# Fitting a nanobody to GspG

How can a binder pair with exposed carboxylates while also covering the nonpolar side chains between them? That problem is posed by this site on the type II secretion system protein GspG C-terminal domain-containing protein from Brevifollis gellanilyticus. All structures and binding effects here are computed, and none is measured.

Target: MRDLQVALGHYRTEYNTWPDDPALATSDDVPAKVRGPLMDALLGNNPRSIMFFNPTNAEPGHSPGLVKEAGVSAMHDVWGSSYFLMLDMNGDGQVKNPERLPGAVPNPRAKPLGEFLPMLKAAFSAGPDRDPNTWADNITTWR

Starting nanobody: DVQLVESGGGLVQPGGSLRLSCAASESIASFSNMAWYRQGPGEQRELVAVITRGGSTKYADSVKGRFTISRDNAKNMVYLLMSNLRPEDTAVYYCNRSRRGPWGQGTQVTVSS

Numbering is sequential along each chain, not by an antibody scheme. Every replacement is in the nanobody, and each candidate is built from and compared with the current lead, initially the starting sequence.

## 1. Position 58

Q: What does leucine in place of Lys58, in CDR2, do?

A: It ranks better and becomes the current lead. Both residues rest against the target's Pro22, whose nonpolar ring probably suits an uncharged hydrocarbon neighbour.

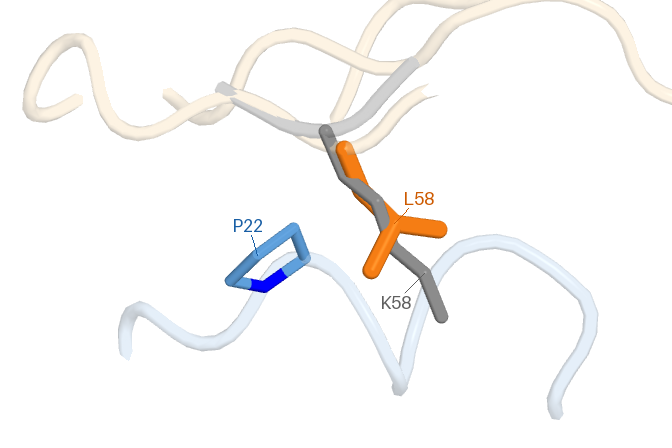
Leucine in place of Lys58 beside Pro22, with the old side chain gray, the new one orange and target residues blue. Here and below, any dashes link polar atoms that lie close in one sampled model; the text follows the consensus of the predictions, so the two can differ.

## 2. Position 54

Q: How does tyrosine in place of Gly54, in CDR2, fare?

A: It is predicted to strengthen binding and is kept. The backbone hydrogen bond to the target's Asp20 survives, and the ring adds packing against Asp20 and Pro47. The nanobody's Arg53 also gains a hydrogen bond to the backbone of target Tyr15. Covering more surface plausibly helps.

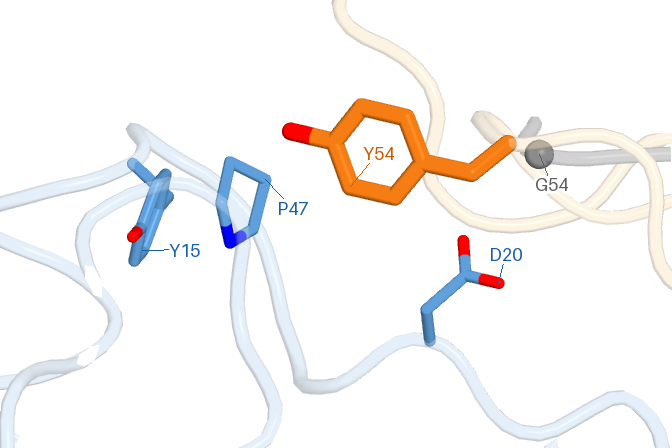
Tyrosine in place of Gly54, with target Tyr15, Asp20 and Pro47.

## 3. Position 30

Q: What follows from aspartate in place of Ser30, in CDR1?

A: The prediction hardly moves, so serine stays. Serine only grazes the target's Asn16 and Thr17, and aspartate only Thr17, apparently too peripheral for the charge to matter.

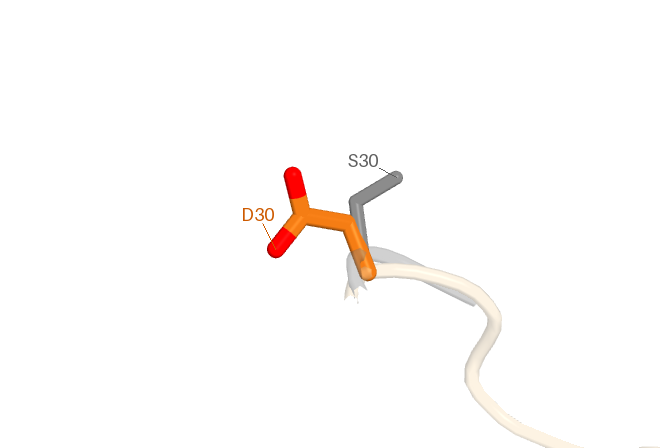
Aspartate in place of Ser30, with no target residue near enough to draw.

## 4. Position 58

Q: What about arginine in place of Leu58?

A: This candidate comes out behind in the prediction. Arginine still lies against the target's Pro22 but finds no charged partner. Together with the lysine comparison, this suggests a preference for nonpolar contact here.

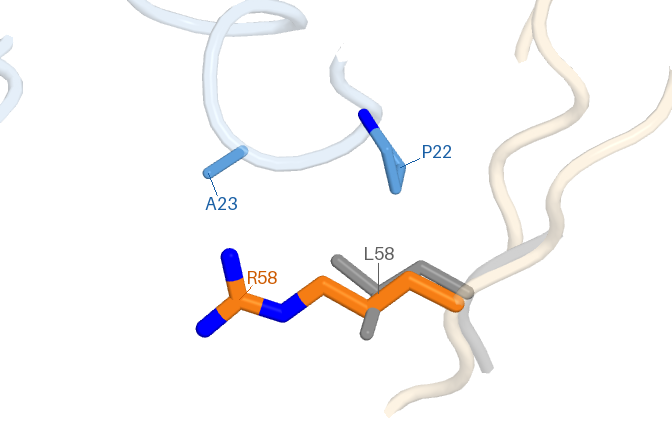
Arginine in place of Leu58, with target Pro22 and Ala23.

## 5. Position 99

Q: What is the effect of glutamine in place of Arg99, in CDR3?

A: The predicted effect is strongly negative. Glutamine retains packing on the target's Thr26 and Asp29 but loses the salt bridge to Asp29 and the backbone hydrogen bond to Asp28. The nanobody's Arg100 picks up salt bridges to both aspartates, which apparently cannot make up for the missing charge.

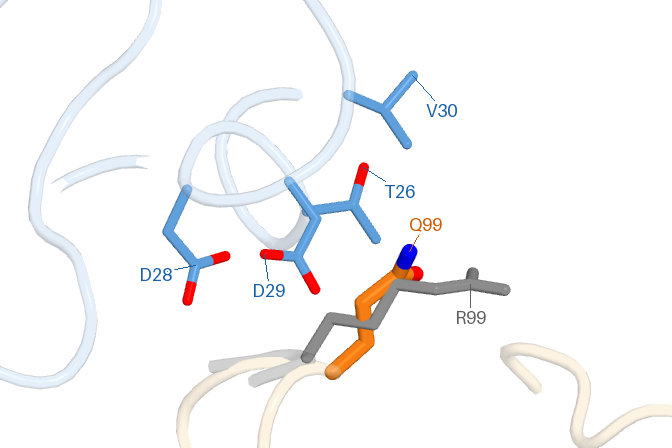
Glutamine in place of Arg99, with target Thr26, Asp28, Asp29 and Val30.

## 6. Position 100

Q: How does threonine in place of Arg100, in CDR3, compare?

A: It ranks far worse, and the complex cannot be modelled reliably. Arginine packs against the target's Asp28, Asp29 and Phe116, forms a salt bridge with Asp92 and hydrogen-bonds to the Gln94 backbone. Threonine presumably lacks both the reach and the charge.

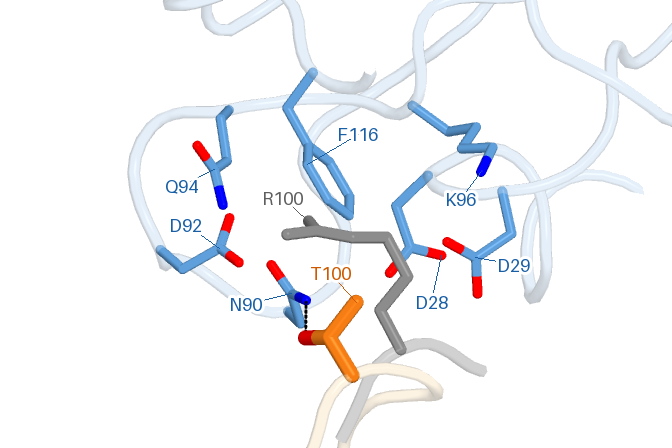
Threonine in place of Arg100, with target residues including Asp28, Asp92 and Phe116.

## 7. Positions 54 and 99

Q: What happens with arginine in place of Tyr54 and glutamate in place of Arg99?

A: The pair is predicted to be very damaging, leaving the binding geometry uncertain. It removes the ring from the target's Pro47 and puts negative charge where arginine paired with target Asp29. Repulsion is plausible, but neither replacement can be blamed alone.

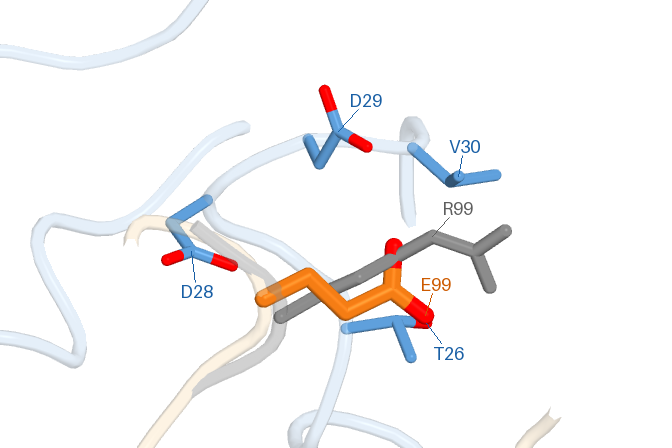
Glutamate in place of Arg99, laid onto the earlier design's pose, with target Thr26, Asp28, Asp29 and Val30.

## 8. Position 100

Q: What does methionine in place of Arg100 do?

A: It comes out far behind in the prediction, with no dependable arrangement on the target. Methionine is long and flexible but cannot reproduce arginine's polar bonds to the target's Asp92 and Gln94, so length alone seems insufficient.

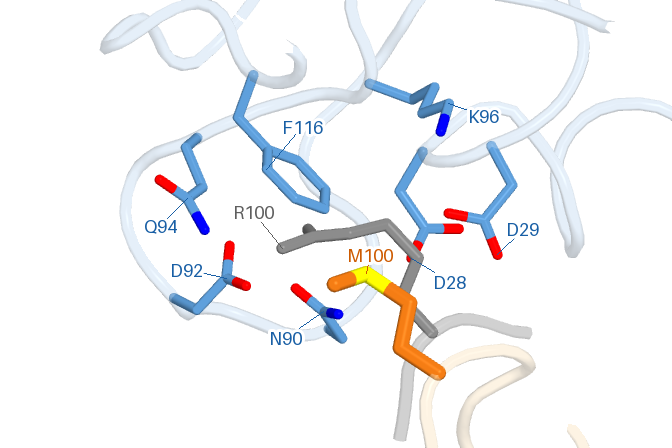
Methionine in place of Arg100, with target residues including Asp92, Gln94 and Phe116.

## 9. Position 32

Q: How does methionine in place of Ser32, in CDR1, fare?

A: It is predicted to weaken binding greatly. Serine's backbone hydrogen-bonds to the target's Thr17, whereas methionine makes no lasting contact. The nanobody's Asn33 and Thr52 also lose touch with target Asp21, although Arg100 gains salt bridges. The added bulk may shift the binder.

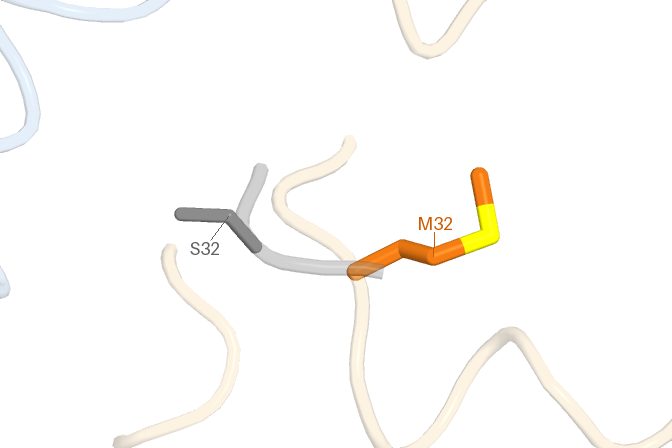
Methionine in place of Ser32, with the old binder laid onto the new pose and no target residue close enough to draw.

## 10. Position 33

Q: What follows from tyrosine in place of Asn33, in CDR1?

A: The candidate ranks worse. Both residues pack against the target's Ala25 and Met89, but the hydrogen bond moves from the Asp21 backbone to that of Ala25. Despite new bonds elsewhere, the nanobody's Arg53 loses its hydrogen bonds to target Tyr15 and Asp20, suggesting that the ring disturbs CDR2's seating.

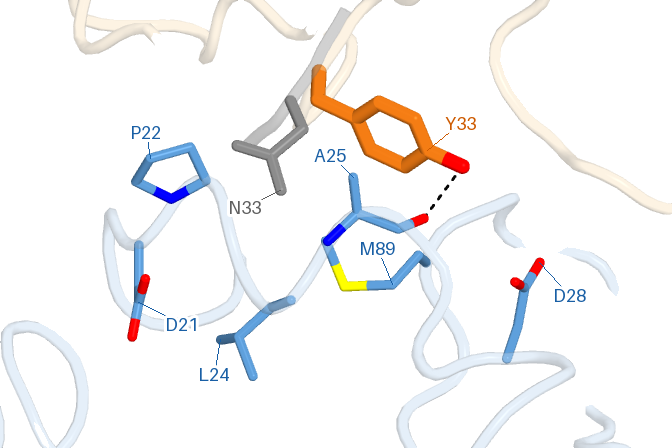
Tyrosine in place of Asn33, with target residues including Asp21, Ala25 and Met89.

## 11. Position 33

Q: And leucine in place of Asn33?

A: Leucine is predicted to be advantageous and joins the current lead. It gives up the hydrogen bond to the target's Asp21 but packs against Leu24 as well as Ala25 and Met89, while the nanobody's framework Leu47 meets Ala25. Nonpolar fit seems worth more than the lost bond.

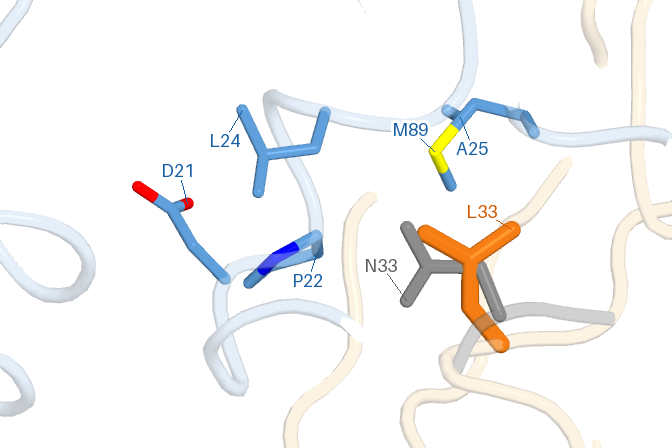
Leucine in place of Asn33, with target residues including Leu24, Ala25 and Met89.

## 12. Position 33

Q: How does isoleucine in place of Leu33 compare?

A: The predicted effect is negative, despite new polar contacts elsewhere. Isoleucine keeps the target's Ala25 and Met89 but misses Leu24. The residues are isomers, so branching nearer the backbone probably gives a poorer fit.

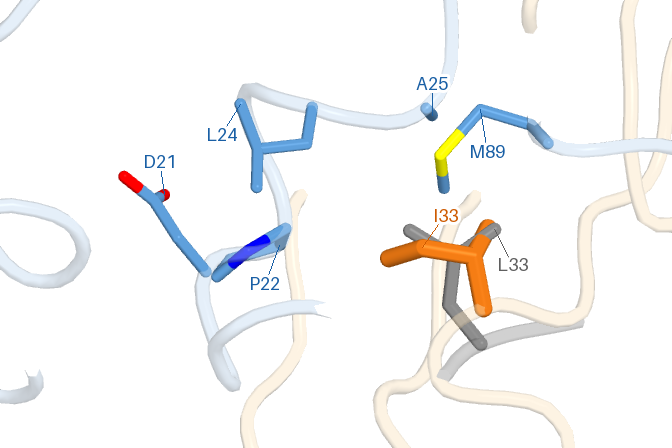
Isoleucine in place of Leu33, with target residues including Leu24, Ala25 and Met89.

## 13. Position 100

Q: What is the effect of glycine in place of Arg100?

A: It ranks much worse. Glycine merely brushes the target's Asp28 and Asn90, and the contacts with Asp92, Gln94 and Phe116 vanish. As with threonine and methionine, losing the far-reaching positive charge is the likely cost.

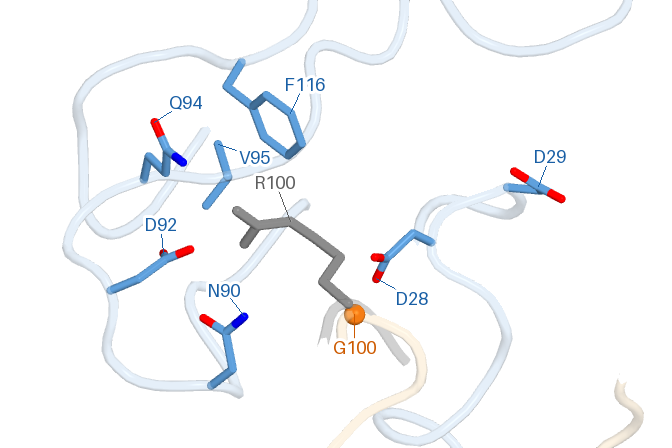
Glycine in place of Arg100, with target residues including Asp28, Asn90 and Asp92.

## 14. Position 30

Q: What about arginine in place of Ser30?

A: It is predicted to be tolerated, without clear gain, so serine remains. Both only skim the target's Asn16 and Thr17. Indifference to either charge fits a position at the rim.

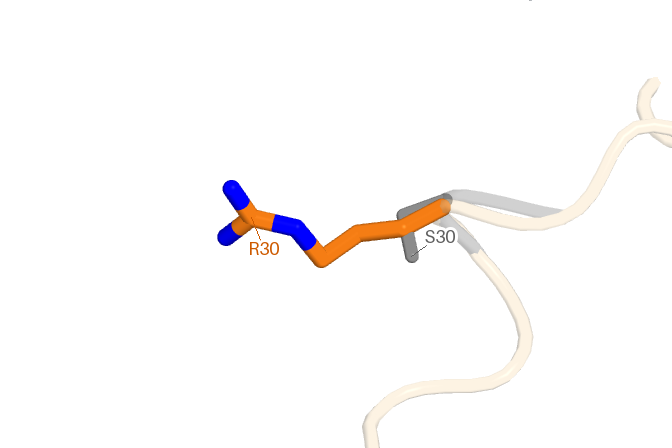
Arginine in place of Ser30, with no target residue within drawing range.

## 15. Positions 56 and 98

Q: What happens with arginine in place of Ser56, in CDR2, and glycine in place of Ser98, in CDR3?

A: The pair comes out ahead in the prediction, and both are carried forward. Serine 56 only packs on the target's Pro22; arginine also reaches Pro37 and engages Asp20 through a salt bridge and a hydrogen bond to its backbone. Glycine gives up serine's hydrogen bond to target Asp28 and its packing on Met89 and Asn90, while the nanobody's Tyr37 settles against target Thr26. The salt bridge may help, or glycine may let the loop adjust, but their contributions cannot be separated.

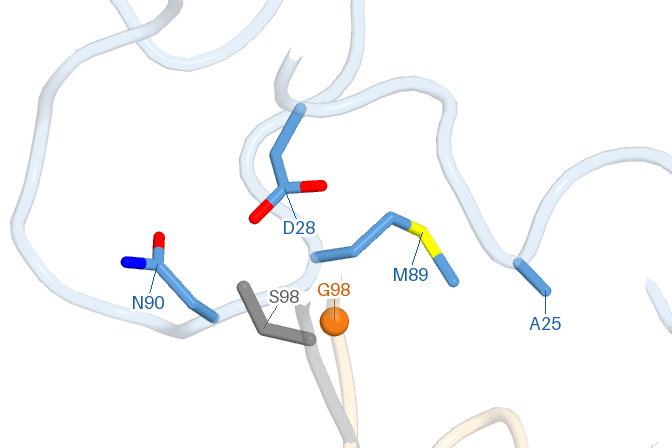
Glycine in place of Ser98, with target Ala25, Asp28, Met89 and Asn90.

## 16. Position 101

Q: What does serine in place of Gly101, in CDR3, do?

A: Binding is predicted to weaken sharply. Glycine's backbone hydrogen bond to the target's Asn90 fades to a glancing contact, and the nanobody's Tyr37 leaves target Thr26. The loop may need a backbone shape that glycine adopts more easily.

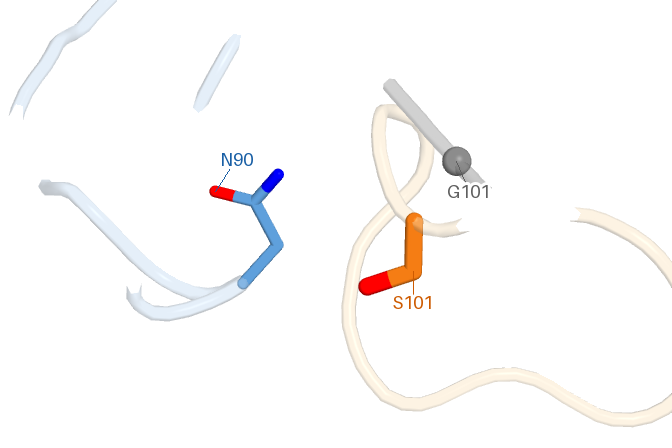
Serine in place of Gly101, with target Asn90.

## 17. Position 50

Q: How does leucine in place of Val50, in CDR2, fare?

A: It ranks far worse and yields no trustworthy placement. Valine fits against the target's Pro22 and Ala25. Leucine may be too long, though without a reliable structure crowding remains a guess.

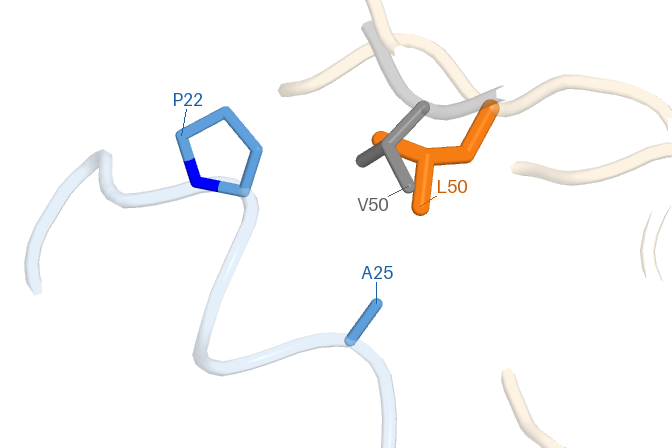
Leucine in place of Val50, with target Pro22 and Ala25.

## What the target wants

The best design is candidate 15, carrying Leu33, Tyr54, Arg56, Leu58 and Gly98. It ranks far better than the start, and its interface is confidently predicted.

Final nanobody: DVQLVESGGGLVQPGGSLRLSCAASESIASFSLMAWYRQGPGEQRELVAVITRYGRTLYADSVKGRFTISRDNAKNMVYLLMSNLRPEDTAVYYCNRGRRGPWGQGTQVTVSS

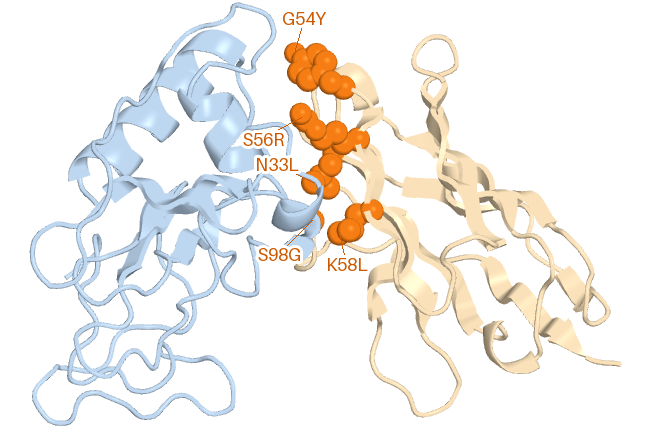
The final complex, with the target pale blue, the binder pale orange and side chains that differ from the start as orange spheres.

The predictions favor long, positive side chains facing the target's aspartates: Arg99 at Asp29 and Arg100 at Asp92. Arg56 at Asp20 fits this pattern, though it is tested only alongside Gly98.

Over the target's Pro22, Ala25 and Met89, they favor nonpolar residues of well-matched shape: Leu33, Val50 and Leu58. Tyr54 extends the packing to target Pro47. The nanobody's small Ser32 and Gly101 support backbone hydrogen bonds to target Thr17 and Asn90, while position 30 accepts either charge.

They disfavor removing the charge at 99 or 100, adding bulk at 32, 50 or 101, tyrosine or isoleucine at 33, and positive charge at 58.